# Designing a minibinder against a Branchiostoma deoxyribonuclease

A protein surface that mixes exposed strands with helices poses two chemical problems at once. Backbone groups along a strand need precisely aligned hydrogen-bond partners, while the surrounding side chains, some oily, some polar and some charged, each need a compatible neighbour. Our target, a deoxyribonuclease from Branchiostoma, presents such a surface to an 88-residue minibinder. Structures and effects alike are computed, not measured: each outcome comes from comparing predicted interfaces.

Target sequence: MMLCSLILALSLSLNTLYSVDGLKIGAFNIQIFGTSKMAQPEIADMLVRICQRYDILLIQEVRDSTGTAIVDLLNRVNSAGHANYGMVISDRLGRTTSKEQYAFFYRTDVGLTVTSSYHYDDGNEALGTDTFEREPFIVRFSSSRTAVHDFVLVAIHTSPDHAVEEIQALDTVRESIVSRWRITDIMIMGDFNADCNYVRPSHWDSISLWTRYRTYDWLIGHDADTTVTSTNCAYDRIVVSGPTLKGSVLPHSASVYDFSRHLHCNCEAEAVSDHYPVEVDLL

Starting binder: MEEKIEKAMEKMKKESEEQLEKNGIESLDLEYDPEKNEVKAKIKKVDPESKLVPKAKLLEDEDGKPILLLKIIDTETKEVKAPKIVFV

Backbone model:
């Protein structure tokens, strides 16, 4: 009887120590996301189902000056009754009239909170120091569900014509976060345009985010195909730094999610988006 | 409609309490103006020299249900502290 009680007590203690529920984190460029896309019931339903896969989802290419489409999507995700999601969203960004926002949907019922967020500021545009077309959106999370309890997500959708320069500048962005918050556990994610004609093989030697291989783990490799179309390009990436965040990554969990193979739609996959989500599990 | 908005405001106050306290905010007061269909936010801060200001926004979903958004903004750093969205 005493030996059985000790074994049970040890078993419960070990389960508590190793019983981390984890988080699934994704980044999804939803091509030209706005009221037009949400007005198509089959597409909107697919987007809801894709969103519900993730505990944190970065949504990129939100193009809606009314601000209503992303709220409509969030409300539909919450109305399905499986989980409760909050949102943090950037300003409308870009140098032209073609503005975009970054949005993070995140579960509020799994011990996640957003503790701070801001837009990267790389200088005075009048002085020509503004590198990014759409400055990174930086969001700090507190999590009781993962081994890493305090981490930063950095959203980016690079300008295709300046992808090399913008990817290089993300190393500086990461260092600015470390200086500001004294946090090293940082995930940079989104559409880097990091392949094909925008970033060629010869460019990688000049990109410190890549060459600093002891600092950064690139979880979505150069051989990935993140495009829904007939191209074969690894545009969308997840780059992690910091020892606690790196140690939280579930081995082999980083992948491209082909929603068209797993979900049924009375629509073409390209109508949903020309990108797949990229994702990773944290423990 | 006014009853649903009052419910959203009470839910916002309750759900924000812990995170507001962590940011040095003693209380959040929300007030609905039915003539303008707006919600105003006021905060009482532990440190009156704190640069935190609240911003509230009232939205409606497709079905006319209220959605209430709250941001606490640090006016010096431009950081948003304790963002919150409440549905009814």
């Amino acid at each position: 009887m005493m030996l059985c009680s000790l074994i049970l007590a040890l078993s419960l203690s070990l389960n508590t120590l190793y019983s981390v529920d984890g988080l699934k984190i994704g980044a999804f460029n939803i091509q030209i996301f706005g009221t037009s896309k949400m007005a198509q019931p089959e597409i909107a339903d697919m987007l809801v189902r894709i969103c519900q896969r993730y505990d944190i989802l970065l949504i990129q290419e939100v193009r809606d000056s009314t601000g209503t489409a992303i709220v409509d999507l969030l409300n539909r995700v919450n109305s399905a009754g499986h989980a409760n999601y909050g949102m943090v969203i950037s300003d409308r960004l870009g140098r032209t009239t073609s503005k975009e926002q970054y949005a993070f949907f995140y579960r509020t019922d799994v011990g996640l909170t957003v503790t701070s967020s801001y837009h990267y500021d790389d200088g005075n545009e009048a002085l020509g120091t503004d590198t990014f077309e759409r400055e990174p959106f930086i969001v700090r999370f507190s999590s009781s569900r993962t081994a890493v309890h305090d981490f930063v997500l950095v959203a980016i959708h690079t300008s295709p014509d300046h992808a090399v320069e913008e990817i290089q500048a993300l190393d500086t962005v990461r260092e600015s976060i470390v200086s500001r918050w004294r946090i090293t556990d940082i995930m940079i994610m989104g559409d880097f345009n990091a392949d094909c004609n925008y970033v060629r093989p010869s460019h990688w030697d000049s990109i410190s985010l890549w060459t600093r291989y002891r600092t950064y783990d690139w979880l979505i490799g150069h051989d990935a195909d993140t495009t829904v179309t007939s191209t074969n390009c690894a545009y969308d990436r997840i780059v992690v730094s910091g020892p606690t965040l790196k140690g939280s990554v579930l081995p082999h969990s980083a992948s491209v999610y082909d929603f068209s193979r797993h979900l049924h739609c009375n629509c073409e996959a390209e109508a949903v988006s020309d990108h797949y989500p990229v994702e990773v599990d944290l423990l | 409609m006014e009853e649903k908005i009052e419910k959203a405001m009470e839910k916002m106050k309750k759900e924000s309490e812990e995170q507001l306290e962590k940011n040095g905010i003693e209380s959040l007061d929300l007030e609905y103006d039915p003539e303008k269909n707006e919600v105003k936010a006021k905060i009482k801060k532990v440190d009156p020299e704190s640069k935190l200001v609240p911003k509230a926004k009232l939205l409606e979903d497709e079905d006319g249900k209220p959605i209430l958004l709250l941001k606490i903004i640090d006016t010096e750093t431009k950081e948003v502290k304790a963002p919150k969205i409440v549905f009814v």

Each variant is compared with the parent sequence, meaning the most favored design up to that point.

## Q19->K

Binder Q19, in the first helix, makes a hydrogen bond to the backbone of target V114. With lysine here, the model finds the design far less likely to bind. It gives no reliable placement for the variant. Glutamine's neutral amide can both donate and accept hydrogen bonds, whereas lysine is longer, charged and only a donor, which may suit this spot poorly.

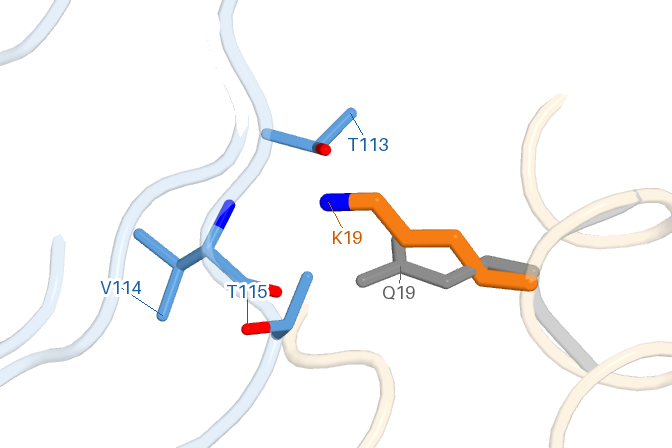
Q19->K overlaid on the parent's pose near target T113, V114 and T115, with the old side chain gray, the new one orange and target residues blue. Only one of the repeated predictions is pictured each time, with dashes for its possible hydrogen bonds; only those that persist from model to model count as bonds in the text.

## E79->Y

In the binder's fifth strand, E79 hydrogen-bonds to target S116, lies against Y118 and W181, and forms a salt bridge with R180. Predicted binding becomes far less likely with tyrosine, and the complex has no dependable arrangement. An aromatic ring might seem a natural partner for the target's rings, but it is bulky and cannot supply the negative charge that pairs with R180.

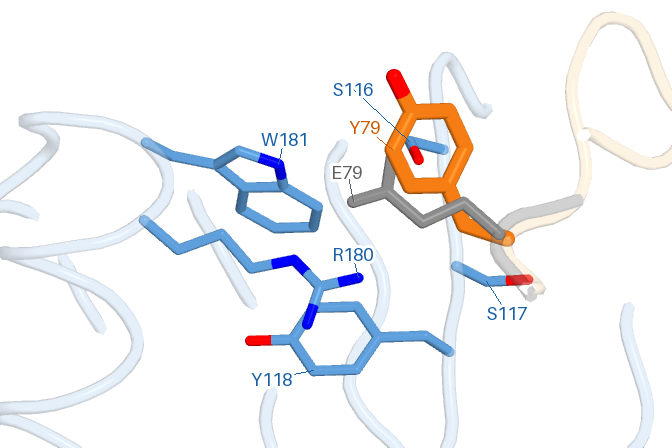
E79->Y overlaid on the parent's pose, with target S116, Y118, R180 and W181.

## E79->L and F87->T

This variant replaces the same glutamate together with binder F87, which rests on target L74 and N75 from the sixth strand. The pair is far less likely to bind, by the model, which cannot dock it with confidence. Leucine has no charge to offer R180, and threonine has much less packing surface than phenylalanine. Either loss, or both, could be responsible.

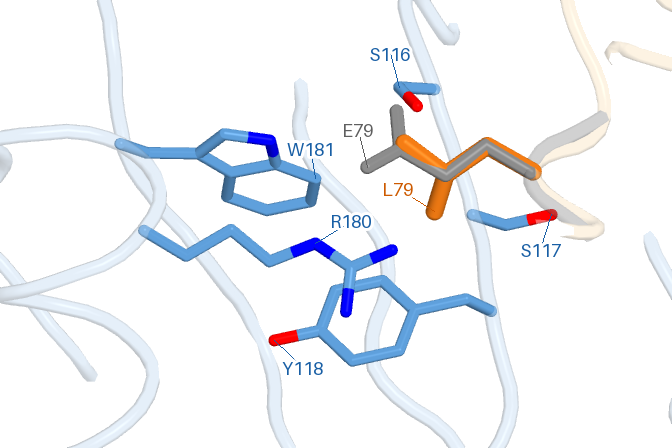
E79->L overlaid on the parent's pose, beside target S116, Y118, R180 and W181.

## K78->Q

Binder K78, in the fifth strand, only grazes target S117 and Y118. Glutamine makes binding far less likely in the prediction. No trustworthy pose emerges, and such faint original contacts do not explain so large an effect.

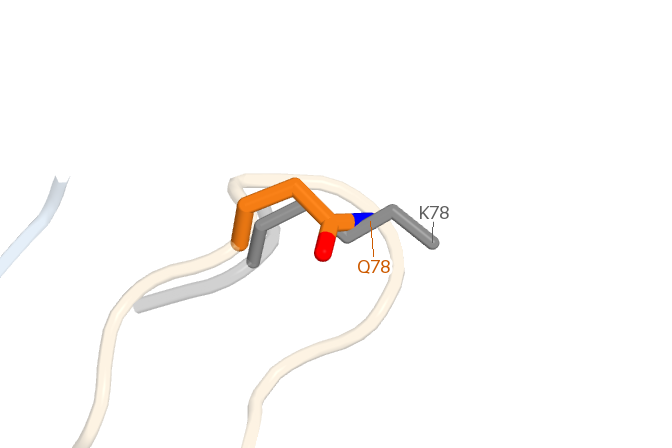
K78->Q, with no target residue near enough to be drawn.

## F87->L

Here binder F87, which lies on target L74 and N75, changes alone. The model rates the leucine variant less likely to bind and leaves its position on the target uncertain. Leucine is still hydrophobic, but it may cover this helical patch less well than a broad, flat ring, at least in this parent.

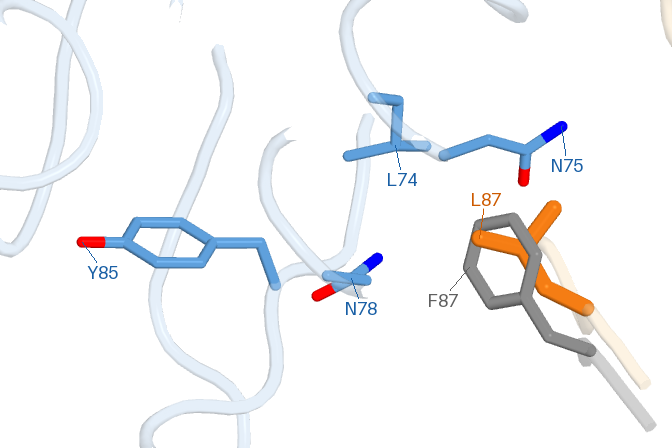
F87->L, with target L74, N75, N78 and Y85.

## I85->P

Binder I85 sits in the sixth strand, against target M87. Proline leaves the design far less likely to bind, according to the model, and without a convincing pose. Proline lacks a backbone NH and restricts backbone angles, so it may distort the strand as well as give up isoleucine's hydrophobic contact.

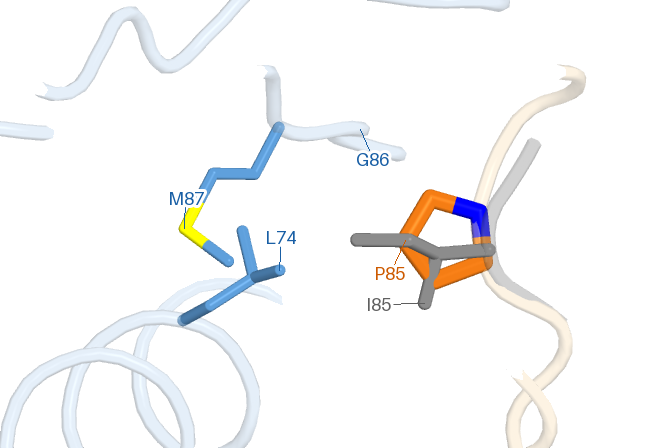
I85->P overlaid on the parent's pose, near target L74, G86 and M87.

## E62->S

A binder loop holds E62 close to target D72, putting two negative charges side by side. With serine, the design is more likely to bind, by the model. S62 only brushes D72, so the gain probably comes from easing repulsion with a small, neutral side chain. E62->S is carried into the parent sequence.

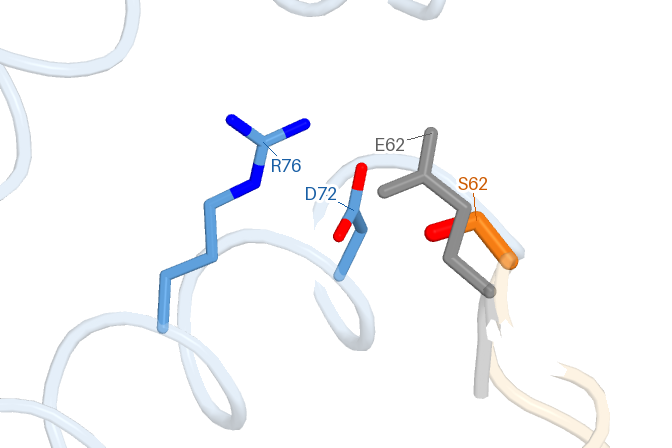
E62->S, with target D72 and R76.

## E26->K and A82->S

Binder E26, in the first strand, has no consistent target contact, while A82, in a loop, lightly touches target T115. Together the mutations make the design far more likely to bind in the model, and both are kept.

K26 still makes no lasting contact, but the backbone of S82 now hydrogen-bonds to the backbone of T115, and binder D61 gains packing against target V71. Since the new bond uses main-chain atoms, serine may help by favoring a suitable loop shape. The charge reversal at position 26 could also contribute, and no variant separates the two.

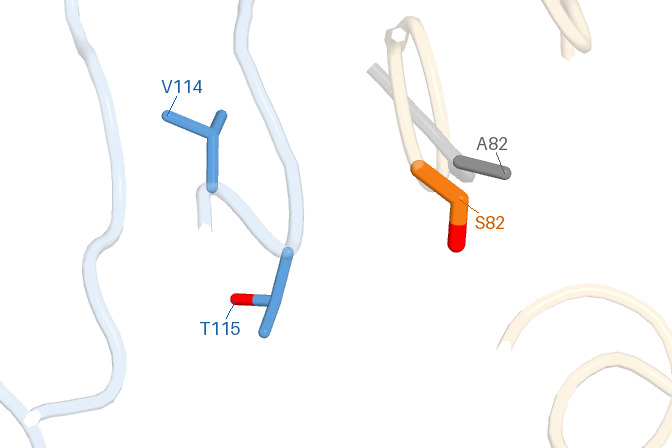
A82->S, next to target V114 and T115.

## Q19->K with S62, K26 and S82 in place

In this parent, binder Q19 makes only glancing contact with target T113 and T115. The model judges the lysine variant far less likely to bind and finds no secure placement for it. The parent shows no hydrogen bond from Q19 here, so losing that bond cannot be the whole explanation. Lysine's charge or length may itself be unwelcome.

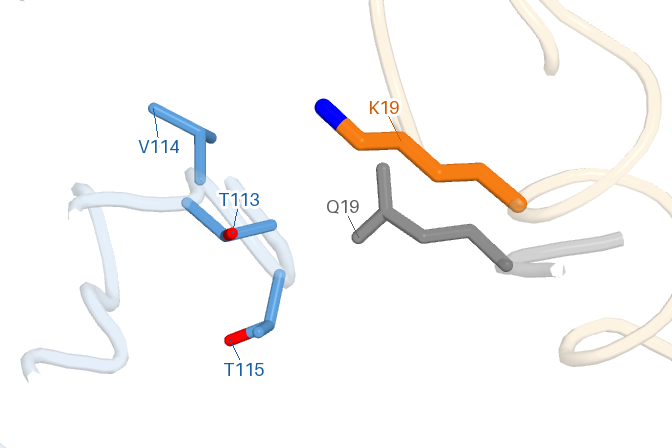
Q19->K, with target T113, V114 and T115.

## S62->N

Binder S62 now makes a hydrogen bond to target D72. Asparagine makes predicted binding far less likely, with no well-defined complex. Both residues are neutral and can donate hydrogen bonds, so avoiding negative charge is evidently not enough. Serine's short reach may fit a space that the larger amide does not.

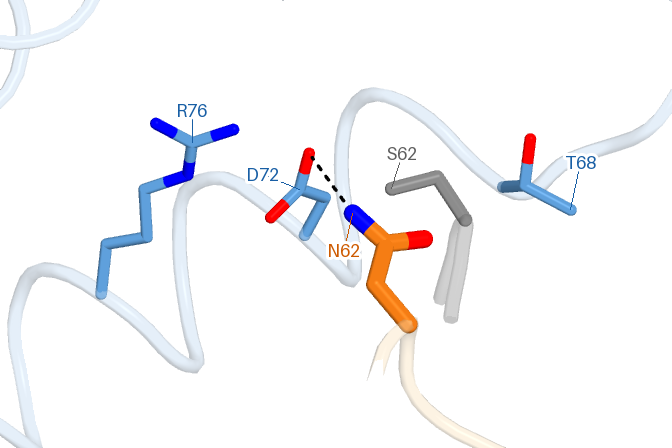
S62->N, with target T68, D72 and R76.

## L69->M

Binder L69 belongs to the fourth strand and has no regular contact with the target. By the model, the methionine variant is more likely to bind, and it becomes the parent sequence. M69 has no regular target contact either, so the interface does not explain the gain. A change in the binder's own packing is one possibility.

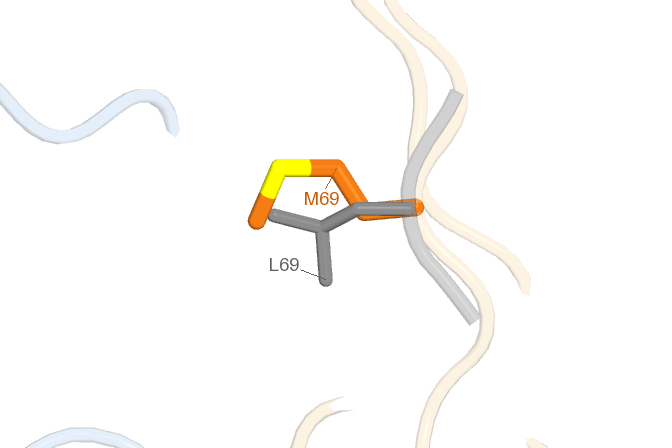
L69->M, with no target residue close enough to appear.

## Q19->K with M69 in place

Binder Q19 now lies against target T113 and hydrogen-bonds to the backbone of V114. Lysine leaves this parent far less likely to bind, as modelled. K19 merely skims T113, the bond to V114 is gone, and binder S62 loses its backbone hydrogen bond to target D72. That distant loss suggests that a poor fit at position 19 can shift how the whole binder sits.

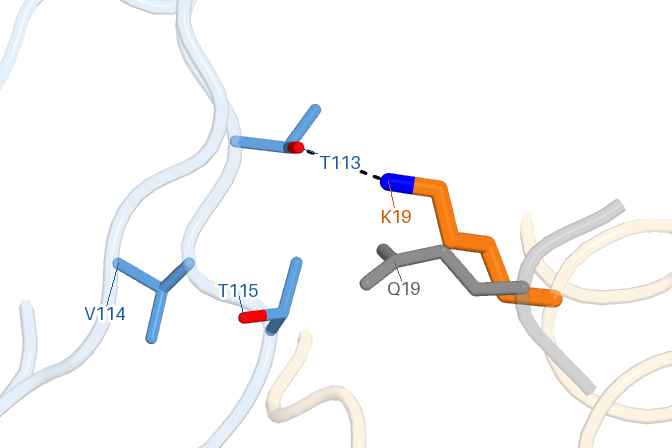
Q19->K in the M69 parent, with target T113, V114 and T115.

## D61->Y and P83->F

Binder D61, in the third strand, packs against target V71 and D72 and hydrogen-bonds to N75, although its charge is close to that of D72. Binder P83, in a loop, rests on target V88 and V114. The double mutant is far less likely to bind in the prediction, and its pose is unresolved. Two large rings may crowd sites that held compact residues, and removing proline may loosen the loop. Their separate effects are unknown.

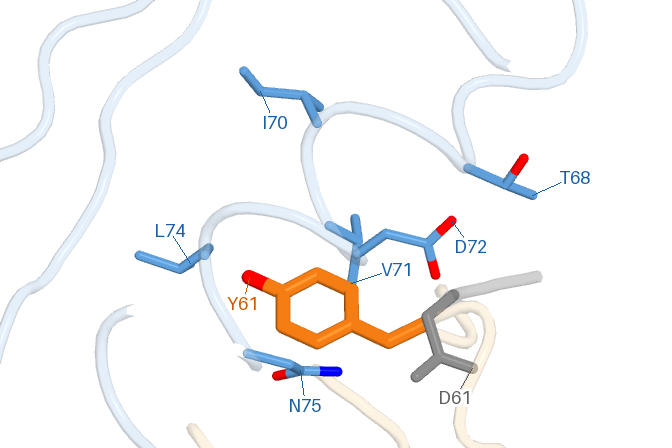
D61->Y overlaid on the parent's pose, with target residues including V71, D72 and N75.

## E60->L

From the third strand, binder E60 makes marginal contact with target G67, T68 and V71. Leucine makes the design more likely to bind, by the model, and is carried forward. L60 touches the same residues just as lightly, so the contacts offer little explanation. Removing another negative charge in the neighbourhood of target D72 may help.

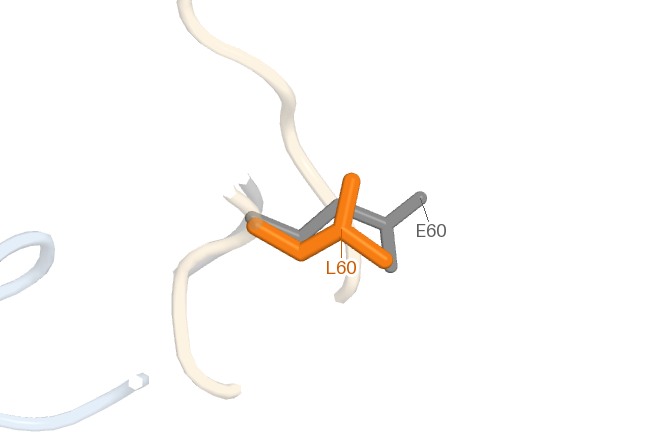
E60->L, with no target residue within drawing range.

## L60->I and E79->T

Binder L60 lightly touches target G67, T68 and V71. Binder E79 hydrogen-bonds to target S116 and W181, packs against Y118 and W181, and pairs with R180. Changing both makes binding far less likely according to the model, which settles on no credible pose. Threonine is short and uncharged, so losing the E79 network is a plausible cause, consistent with the other replacements there. Isoleucine's branching near the backbone could also matter.

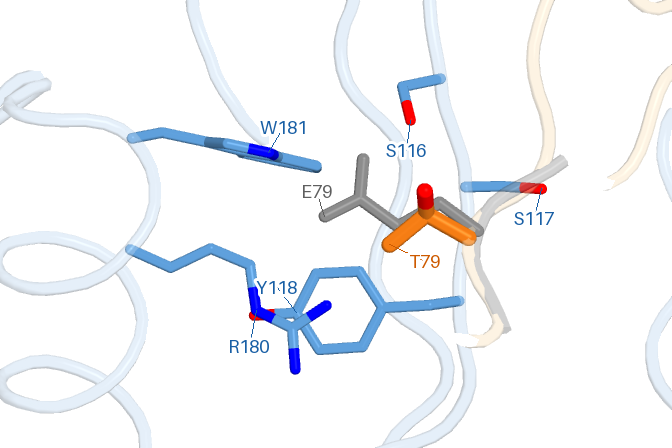
E79->T overlaid on the parent's pose, with target S116, Y118, R180 and W181.

## D61->A and F87->L

Binder D61 contacts target V71, D72 and N75, while F87 now lies on target L74 and N78. The model finds this variant about as likely to bind as the parent sequence, which is retained.

A61 keeps only the packing on V71, L87 keeps only that on N78, and binder Q19 gains packing on target T113. Alanine gives up the hydrogen bond to N75 but also removes a like charge beside D72. That relief might offset the cost seen earlier for F87->L alone, although the parent has changed since then.

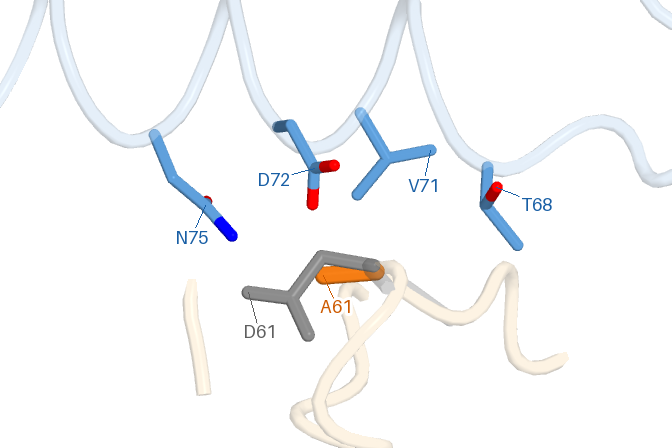
D61->A, with target T68, V71, D72 and N75.

## Q19->H

In the current parent, binder Q19 sits in faint contact with target T113 and V114. The histidine variant is less likely to bind, by the model, and is not kept. H19 retains only a light touch on T113. Its rigid ring may follow the target strand less readily than glutamine's flexible side chain, though contacts this slight leave the reason uncertain.

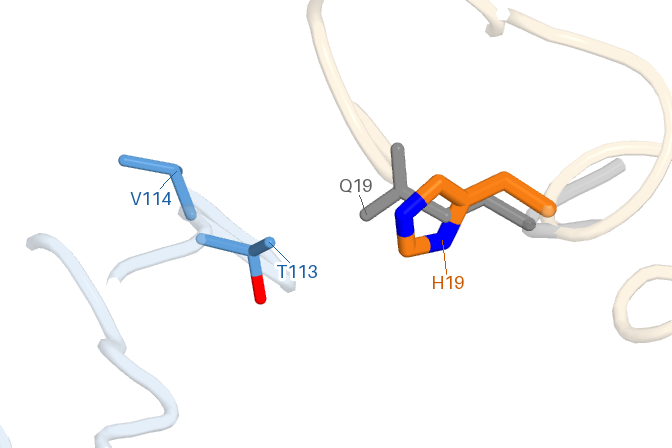
Q19->H, with target T113 and V114.

## What this target wants from a binder

The best design overall carries E26->K, E60->L, E62->S, L69->M and A82->S. By the model, it is far more likely to bind than the starting design, and its interface is predicted with confidence.

Final binder: MEEKIEKAMEKMKKESEEQLEKNGIKSLDLEYDPEKNEVKAKIKKVDPESKLVPKAKLLLDSDGKPILMLKIIDTETKEVKSPKIVFV

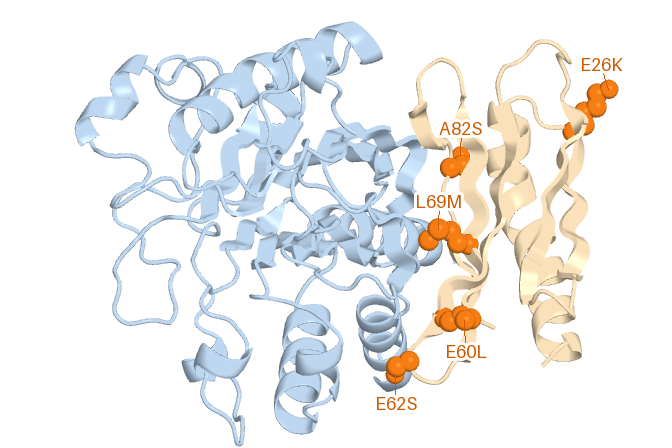
The whole final complex, with the target pale blue, the binder pale orange and the side chains that differ from the start as orange spheres.

Along the target's strand, the predictions favor backbone pairing, from binder V80 to target S116 and S117 and from binder S82 to target T115. Beside it they favor glutamate at binder position 79, which combines a salt bridge to R180 with hydrogen bonds and packing among S116, Y118 and W181. Every variant that replaces it fares far worse in the model.

Near target D72, the predictions favor less negative charge, with a small hydrogen-bonding serine at binder position 62 and leucine at 60. Binder D61 reaches target N75, but alanine is tolerated there when paired with L87. Nonpolar side chains complete the modelled interface: binder I67 on target V71, P83 on V88 and V114, and F87 on L74 and N78.

The predictions also favor keeping binder Q19 and K78, despite their light or variable contacts. They argue against lysine or histidine at 19, glutamine at 78, glutamate or asparagine at 62, proline at 85, and large aromatic rings introduced together at 61 and 83.